Shaping a minibinder against N-acetylmuramic acid 6-phosphate etherase

The surface this binder covers on N-acetylmuramic acid 6-phosphate etherase from Actinomycetes is part helix and part loop, with hydrophobic side chains set among acidic and polar ones. The 81-residue minibinder meets it with its second helix, where every replacement below sits. The structures, and every verdict on binding, are computed rather than measured.

Target: MPIIYIDGPPGLSQSAKKELVQEVTRAADEAYHVPDVRIWLRETPAADYAQDGVLGAQVRPIATLEAPELSSIETKRRLVARIDAALTAAYDGHADTGSNMVFLNGYPLTQVGFAGRMQSDVPEMVELARQLAG

Starting binder and first lead: HLTPEEKEREERRIERLAREDRERLERKLAEAEREAREARRSGSPSAPLRLAMAVFAIYMYRVMLENVEPNEERQLRALYA

Computed backbone of the complex, before any changes:
């Protein structure tokens, strides 16, 4: 259940968007090992983007990942690098990709619901989390 | 406020998305079921993790599949309300 928000400027071609979401999905699948990867590709016009209080500044892309906590710092490093590379490939020429930011927001099973059920109450999820920790 | 033509276009879009979603979710469920069977037969050290991944995927895709038609029906009802 990795939920991923990608914030960047408008102007990517349809094929660039497809490549971006495909690479980000592959990166998430290899890191988290949980199904249901959802990506929100959000386009913000330059007029609505502010850098240090200045509207219309150079856009700096962000990826925010909401997913179960990863136990390995090496897995986190590879994931960050791979997401950064995907943002760079997609937004080259559209944004300051040298300044990408990637957030890995790990959630505990007591703080995520799916289909109205707290995931700490779902035996299948609890067993998966146990195996991933082991 | 949609015209009759806009409502018909939106109805076709809703129906197409529901059909495509069902087909994709059915493929994912079948893949997870196959993976679970393979993991149960495997003596590999990775088999317990692979089984847990598949079993959780089966759970999730079944929940999503159960909601396909009800969600389609609610969207169509809202369109013609």
């Amino acid at each position: 259940m990795p939920i991923i928000y990608i914030d960047g400027p408008p102007g990517l071609s349809q094929s660039a968007k497809k490549e971006l979401v495909q690479e980000v999905t592959r990166a998430a699948d290899e890191a988290y090992h949980v199904p249901d990867v959802r990506i929100w590709l959000r386009e913000t016009p330059a007029a609505d983007y502010a850098q240090d209080g200045v509207l219309g500044a150079q856009v700096r892309p962000i990826a925010t990942l909401e997913a179960p906590e990863l136990s390995s710092i090496e897995t986190k490093r590879r994931l960050v690098a791979r997401i950064d590379a995907a943002l760079t490939a997609a937004y080259d020429g559209h944004a300051d990709t040298g300044s990408n930011m990637v957030f890995l927001n790990g959630y505990p099973l007591t703080q995520v619901g799916f289909a109205g059920r707290m995931q700490s109450d779902v035996p299948e999820m609890v067993e998966l989390a146990r195996q991933l920790a082991g | 406020h949609l015209t009759p033509e806009e409502k018909e276009r939106e109805e076709r879009r809703i129906e197409r998305l529901a059909r495509e979603d069902r087909e994709r979710l059915e493929r994912k469920l079948a893949e997870a079921e196959r993976e679970a069977r393979e993991a149960r037969r495997s003596g590999s050290p990775s088999a317990p993790l692979r089984l847990a991944m598949a079993v959780f995927a089966i759970y999730m895709y079944r929940v999503m599949l159960e909601n396909v038609e009800p969600n389609e029906e609610r969207q169509l009802r809202a369109l013609y309300a």

What does p.Tyr59Met do to the interaction with the target? It is predicted to loosen it, so the starting binder remains the current lead. The binder's Tyr59 rests against the target's Phe114, Val122 and Glu124, whereas the methionine design cannot be placed with confidence. A flexible chain may be a poor substitute for a broad ring here.

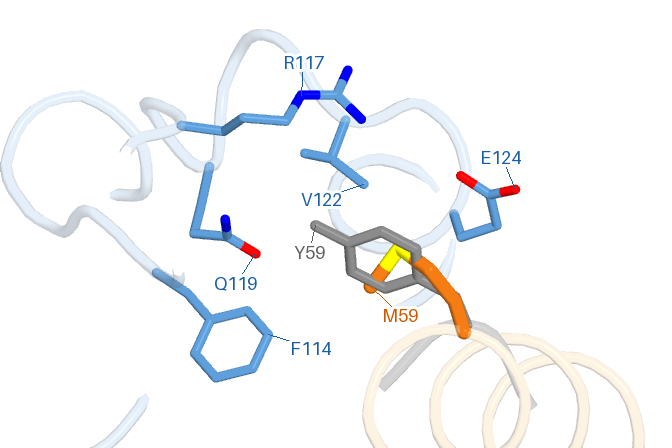
The p.Tyr59Met site, with the old side chain gray, the new one orange, and target Phe114, Arg117, Gln119, Val122 and Glu124 blue. Each close-up shows one of several predicted models, with close polar atoms joined by dashes; a bond that most other predictions lack is treated as absent in the text.

On a budget that covers only improved binders, does p.Met60Tyr qualify? It does; predicted binding goes up, and this becomes the current lead. Tyrosine keeps methionine's contacts with target Met1, Pro35, Asp36 and Phe114 and adds a hydrogen bond to Asp36, although binder Tyr59 loses touch with Phe114. A ring with a polar tip seems to suit this mixed patch.

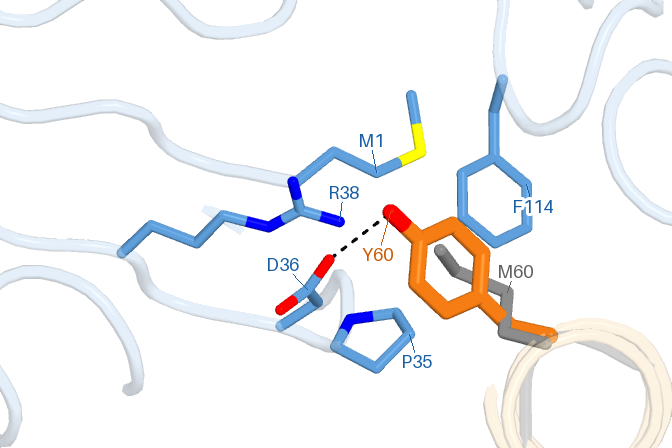
The p.Met60Tyr site with target Met1, Pro35, Asp36, Arg38 and Phe114.

Is p.Pro48Gln something I'd regret ordering? Not really; predicted binding is about the same, and the current lead stays. Either residue only grazes target Gln131, which may explain the indifference. Binder Tyr60 loses its contact with target Met1 at no evident cost.

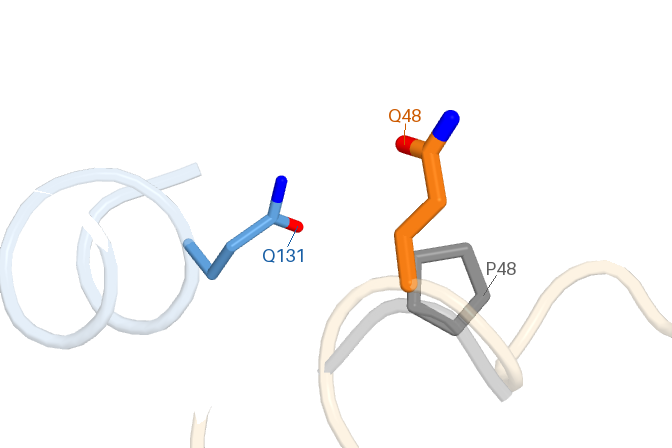
The p.Pro48Gln site with target Gln131.

Compared with the current lead, does the design with p.Ala52Lys and p.Val55Glu bind better? No, predicted binding declines sharply, and both are dropped. Binder Ala52 nestles against target Glu127, Leu128 and Gln131, and binder Val55 against Glu124. The new design has no reliable placement. Lysine may crowd the target helix and glutamate may repel Glu124, but their effects cannot be separated.

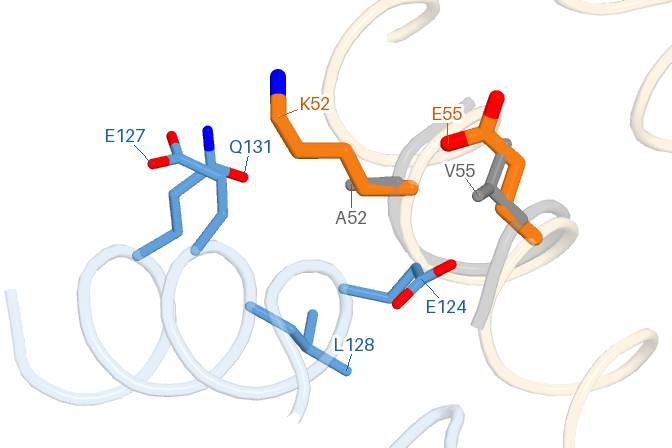
The p.Ala52Lys and p.Val55Glu sites with target Glu124, Glu127, Leu128 and Gln131.

How is binding affected by p.Phe56Ala with p.Ala57His? Positively, in the prediction, and both enter the current lead. Binder Phe56 touches target Met1, Pro35, Glu124, Met125 and Leu128; alanine keeps only Pro35 and Leu128. Binder His57 lies against target Val34 and Pro35, where alanine only brushed Pro35.

Nearby, binder Tyr59 gains target Phe114 and Met125, and binder Tyr60 moves its hydrogen bond from Asp36 to the target's Gln119. Removing the phenyl ring may let the tyrosines settle, though neither replacement can take the credit alone.

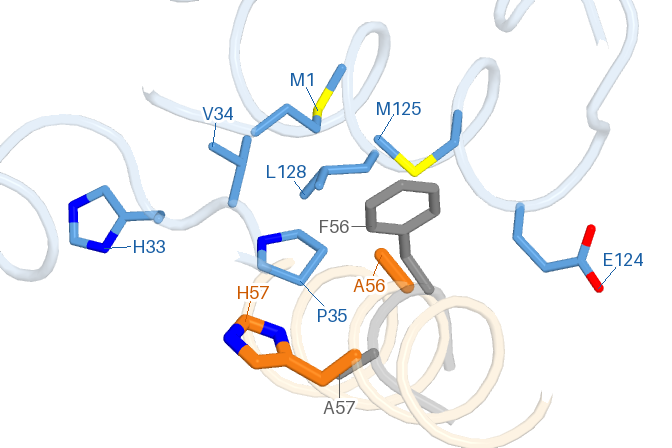
The p.Phe56Ala and p.Ala57His sites with target Met1, His33, Val34, Pro35, Glu124, Met125 and Leu128.

Would p.Ala52Phe with p.His57Val make binding worse or better? Far worse, as modelled, so the current lead stands. The replacements alter the side chains facing the target's helix around Leu128 and its loop at Val34 and Pro35, and no trustworthy bound arrangement emerges. Phenylalanine may be too big for alanine's place, but this design alone cannot show that.

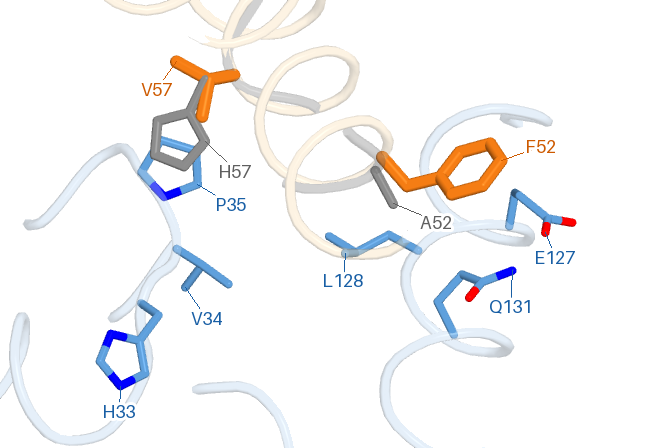
The p.Ala52Phe and p.His57Val sites with target His33, Val34, Pro35, Glu127, Leu128 and Gln131.

What does p.Tyr60Asp do to the interaction? It is expected to loosen it greatly, and tyrosine stays. Binder Tyr60 now spans target Met1, Pro35, Asp36, Phe114, Gln119 and Met125, with its hydrogen bond to Gln119. The aspartate design's position is uncertain, but so short a side chain probably cannot fill that space, and it would bring negative charge toward Asp36.

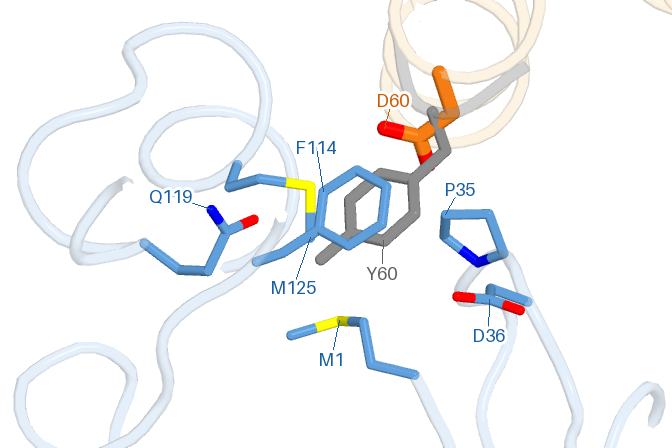
The p.Tyr60Asp variant laid onto the earlier design's pose, with target Met1, Pro35, Asp36, Phe114, Gln119 and Met125.

If I can pay only for improvements, does p.His57Val alone qualify? It doesn't; predicted binding is flat, and histidine stays. Valine keeps target Pro35 but loses Val34. Meanwhile binder Tyr59 gains a hydrogen bond to target Gln119, and binder Ala56 leaves target Leu128. Since valine is tolerated, p.Ala52Phe is the likelier cause of the earlier pair's large decline.

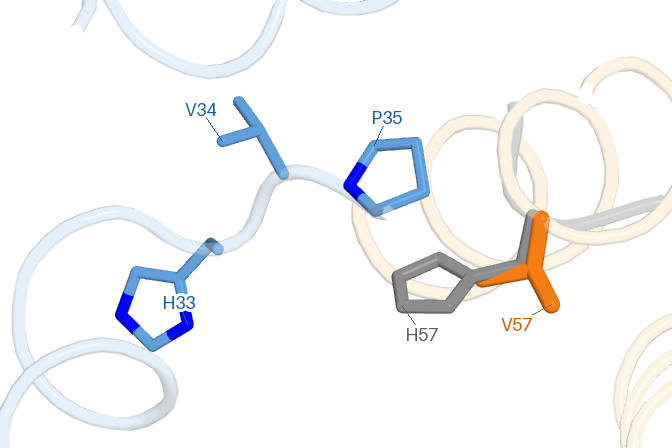
The p.His57Val site with target His33, Val34 and Pro35.

Would I regret ordering p.Met53Ile? No, it improves computed binding and joins the current lead. Both side chains touch target His33 and Leu128, and binder Tyr59 gains a hydrogen bond to target Gln119. That bond also appears with p.His57Val without a net benefit, so the contacts explain little. The stiffer, branched isoleucine may simply fit better.

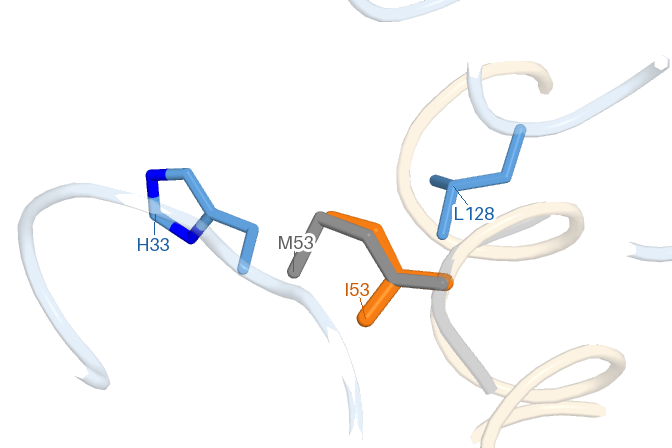
The p.Met53Ile site with target His33 and Leu128.

Against the current lead, do p.Ala56Phe and p.Tyr60Glu together improve binding? No, predicted binding falls steeply, and neither is kept. Phenylalanine adds contacts with target Met1, Val34, Glu124 and Met125. Glutamate gives up tyrosine's hold on target Gln119 and Met125 and sits near the similarly charged Asp36. Binder Tyr59 also loses its Gln119 bond and Met125 contact. Repulsion would agree with the aspartate result, though the restored ring may contribute.

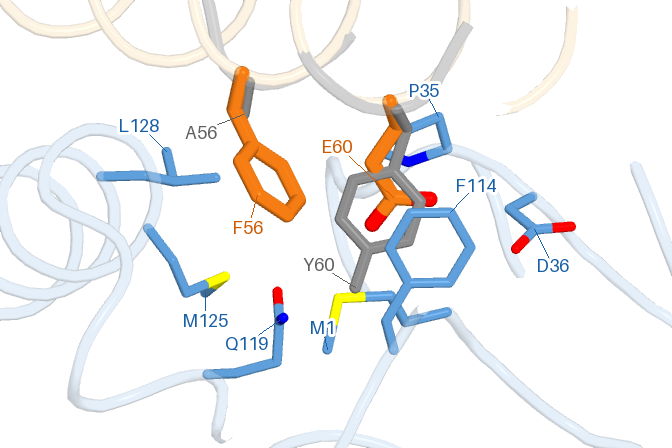
The p.Ala56Phe and p.Tyr60Glu sites with target Met1, Pro35, Asp36, Phe114, Gln119, Met125 and Leu128.

How is binding affected by p.Val55Asn? Hardly at all, by the prediction, so the current lead is unchanged. Valine leans on target Glu124, asparagine only skims it, and binder Tyr59 loses its hydrogen bond to target Gln119. Neither interaction appears essential.

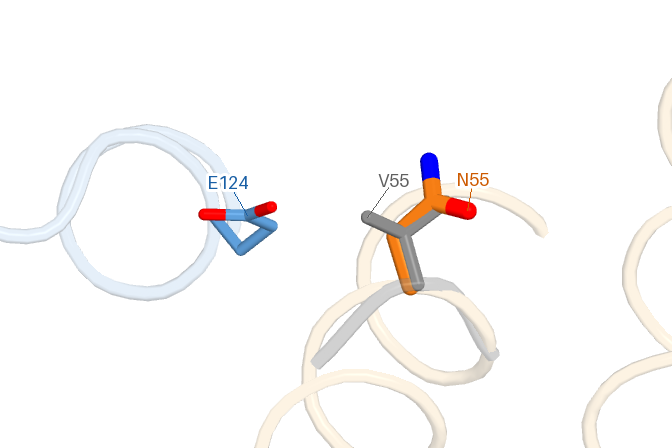
The p.Val55Asn site with target Glu124.

Hypothetically, would p.Ala52Ile make binding worse or better? Much worse, as computed, and alanine stays. Isoleucine touches the same target Glu127, Leu128 and Gln131, but the binder's Leu49 loses target Leu132, its Ile53 loses Leu128, and its Tyr59 loses the Gln119 bond. Binder Tyr61 does reach target Pro35. The added bulk probably wedges the helices apart.

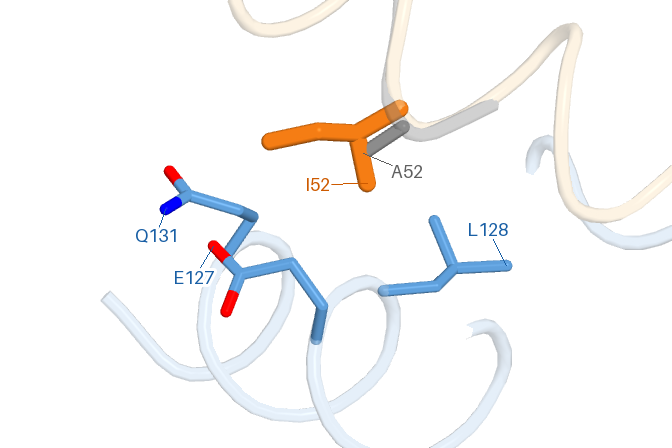
The p.Ala52Ile site with target Glu127, Leu128 and Gln131.

What does p.Ala52Leu do to the interaction? It loosens the modelled interaction and is set aside. Leucine keeps alanine's partners, yet binder Leu49 loses target Gln131, and binder Ile53 and Ala56 both lose target Leu128. Bulk again seems to cost the neighbours their contacts. The penalty is smaller than isoleucine's, perhaps because leucine branches farther from the backbone.

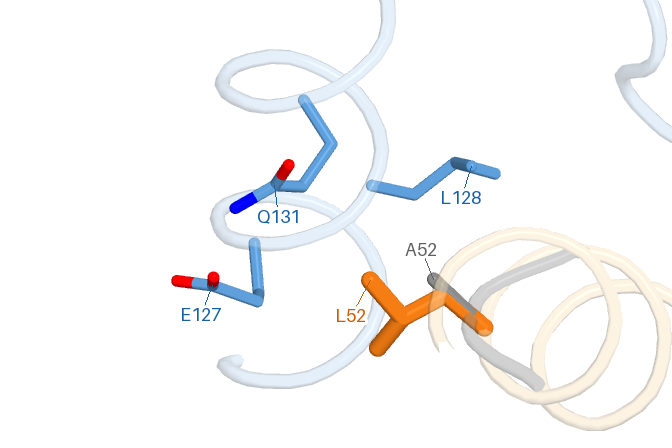
The p.Ala52Leu site with target Glu127, Leu128 and Gln131.

With money only for gains, does p.Ala52Arg plus p.Ala56Val qualify? It doesn't; predicted binding goes down, and both alanines stay. Arginine forms a salt bridge with target Glu127 but leaves Leu128, while valine adds target Glu124 and Met125. The binder's His57 gains a hydrogen bond to the backbone of target His33, and its Tyr61 reaches Pro35. However, binder Leu49 and Tyr59 lose target Leu132 and Met125, respectively. The new contacts apparently fail to repay the disturbed fit.

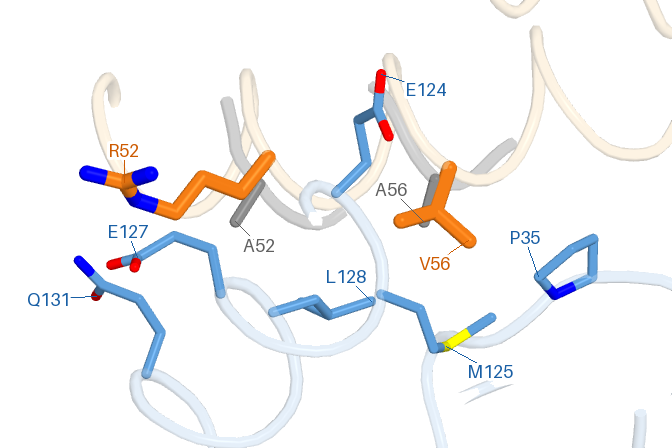
The p.Ala52Arg and p.Ala56Val sites with target Pro35, Glu124, Met125, Glu127, Leu128 and Gln131.

Is p.Leu49Phe an order I'd regret? Probably; predicted binding gets worse, so leucine stays. Phenylalanine retains target Gln131 and Leu132 and adds His33. The contacts do not explain the decline.

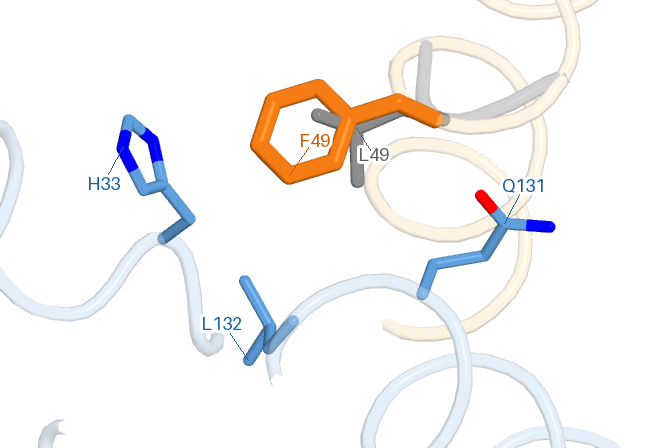
The p.Leu49Phe site with target His33, Gln131 and Leu132.

Compared with the current lead, does the design with p.Val55Asn, p.Val63Ile and p.Glu69Asp bind better? Yes, predicted binding improves, and all three are kept. Binder Asn55 touches target Glu124 more lightly than valine, binder Ile63 keeps valine's contact with target Phe114, and neither acid at binder position 69 steadily meets the target. Binder Tyr61 gains target Pro35, while binder Tyr59 loses Phe114, Met125 and its Gln119 bond. Since p.Val55Asn alone is neutral, fuller packing by isoleucine is plausible, but no design isolates it.

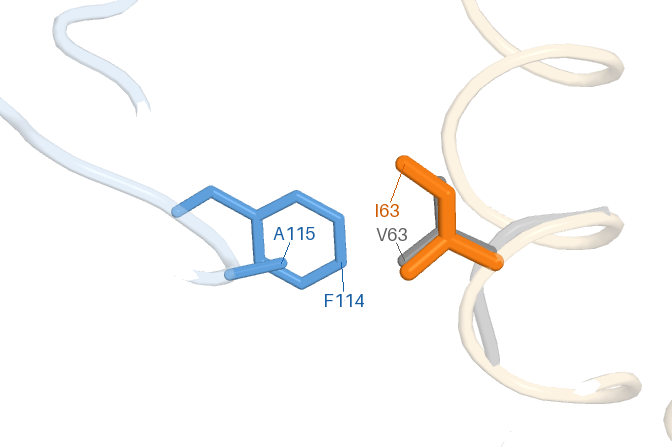
The p.Val63Ile site with target Phe114 and Ala115.

Which design is best overall? This last one, which is predicted to bind far better than the start and has a confidently modelled interface. It carries p.Met53Ile, p.Val55Asn, p.Phe56Ala, p.Ala57His, p.Met60Tyr, p.Val63Ile and p.Glu69Asp.

Final binder: HLTPEEKEREERRIERLAREDRERLERKLAEAEREAREARRSGSPSAPLRLAIANAHIYYYRIMLENVDPNEERQLRALYA

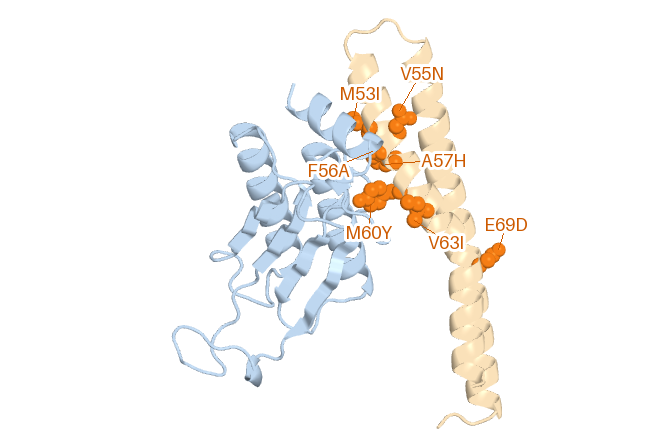
The whole final complex, with the target pale blue, the binder pale orange, and side chains that differ from the start as orange spheres.

What does this target want from a binder? Along the target helix from Glu127 to Leu132, the predictions favor the binder's aliphatic Leu49 and Ile53 around a small Ala52. Near target Pro35 they favor a small binder Ala56 paired with histidine or valine at 57. At binder position 60 they favor tyrosine, whose ring covers the mixed patch while it hydrogen bonds to target Gln119. The binder's aromatic Tyr59 covers target Val122 and Glu124, its hydrophobic Ile63 and Met64 meet Phe114, and its Tyr61 hydrogen bonds to the backbone of target Asp36.

The predictions disfavor bulk at binder position 52, an acid at 60, methionine at 59 and phenylalanine at 49, while positions 48 and 55 accept the polar amides tried. A larger side chain is best judged by what its neighbours lose as well as by what it gains.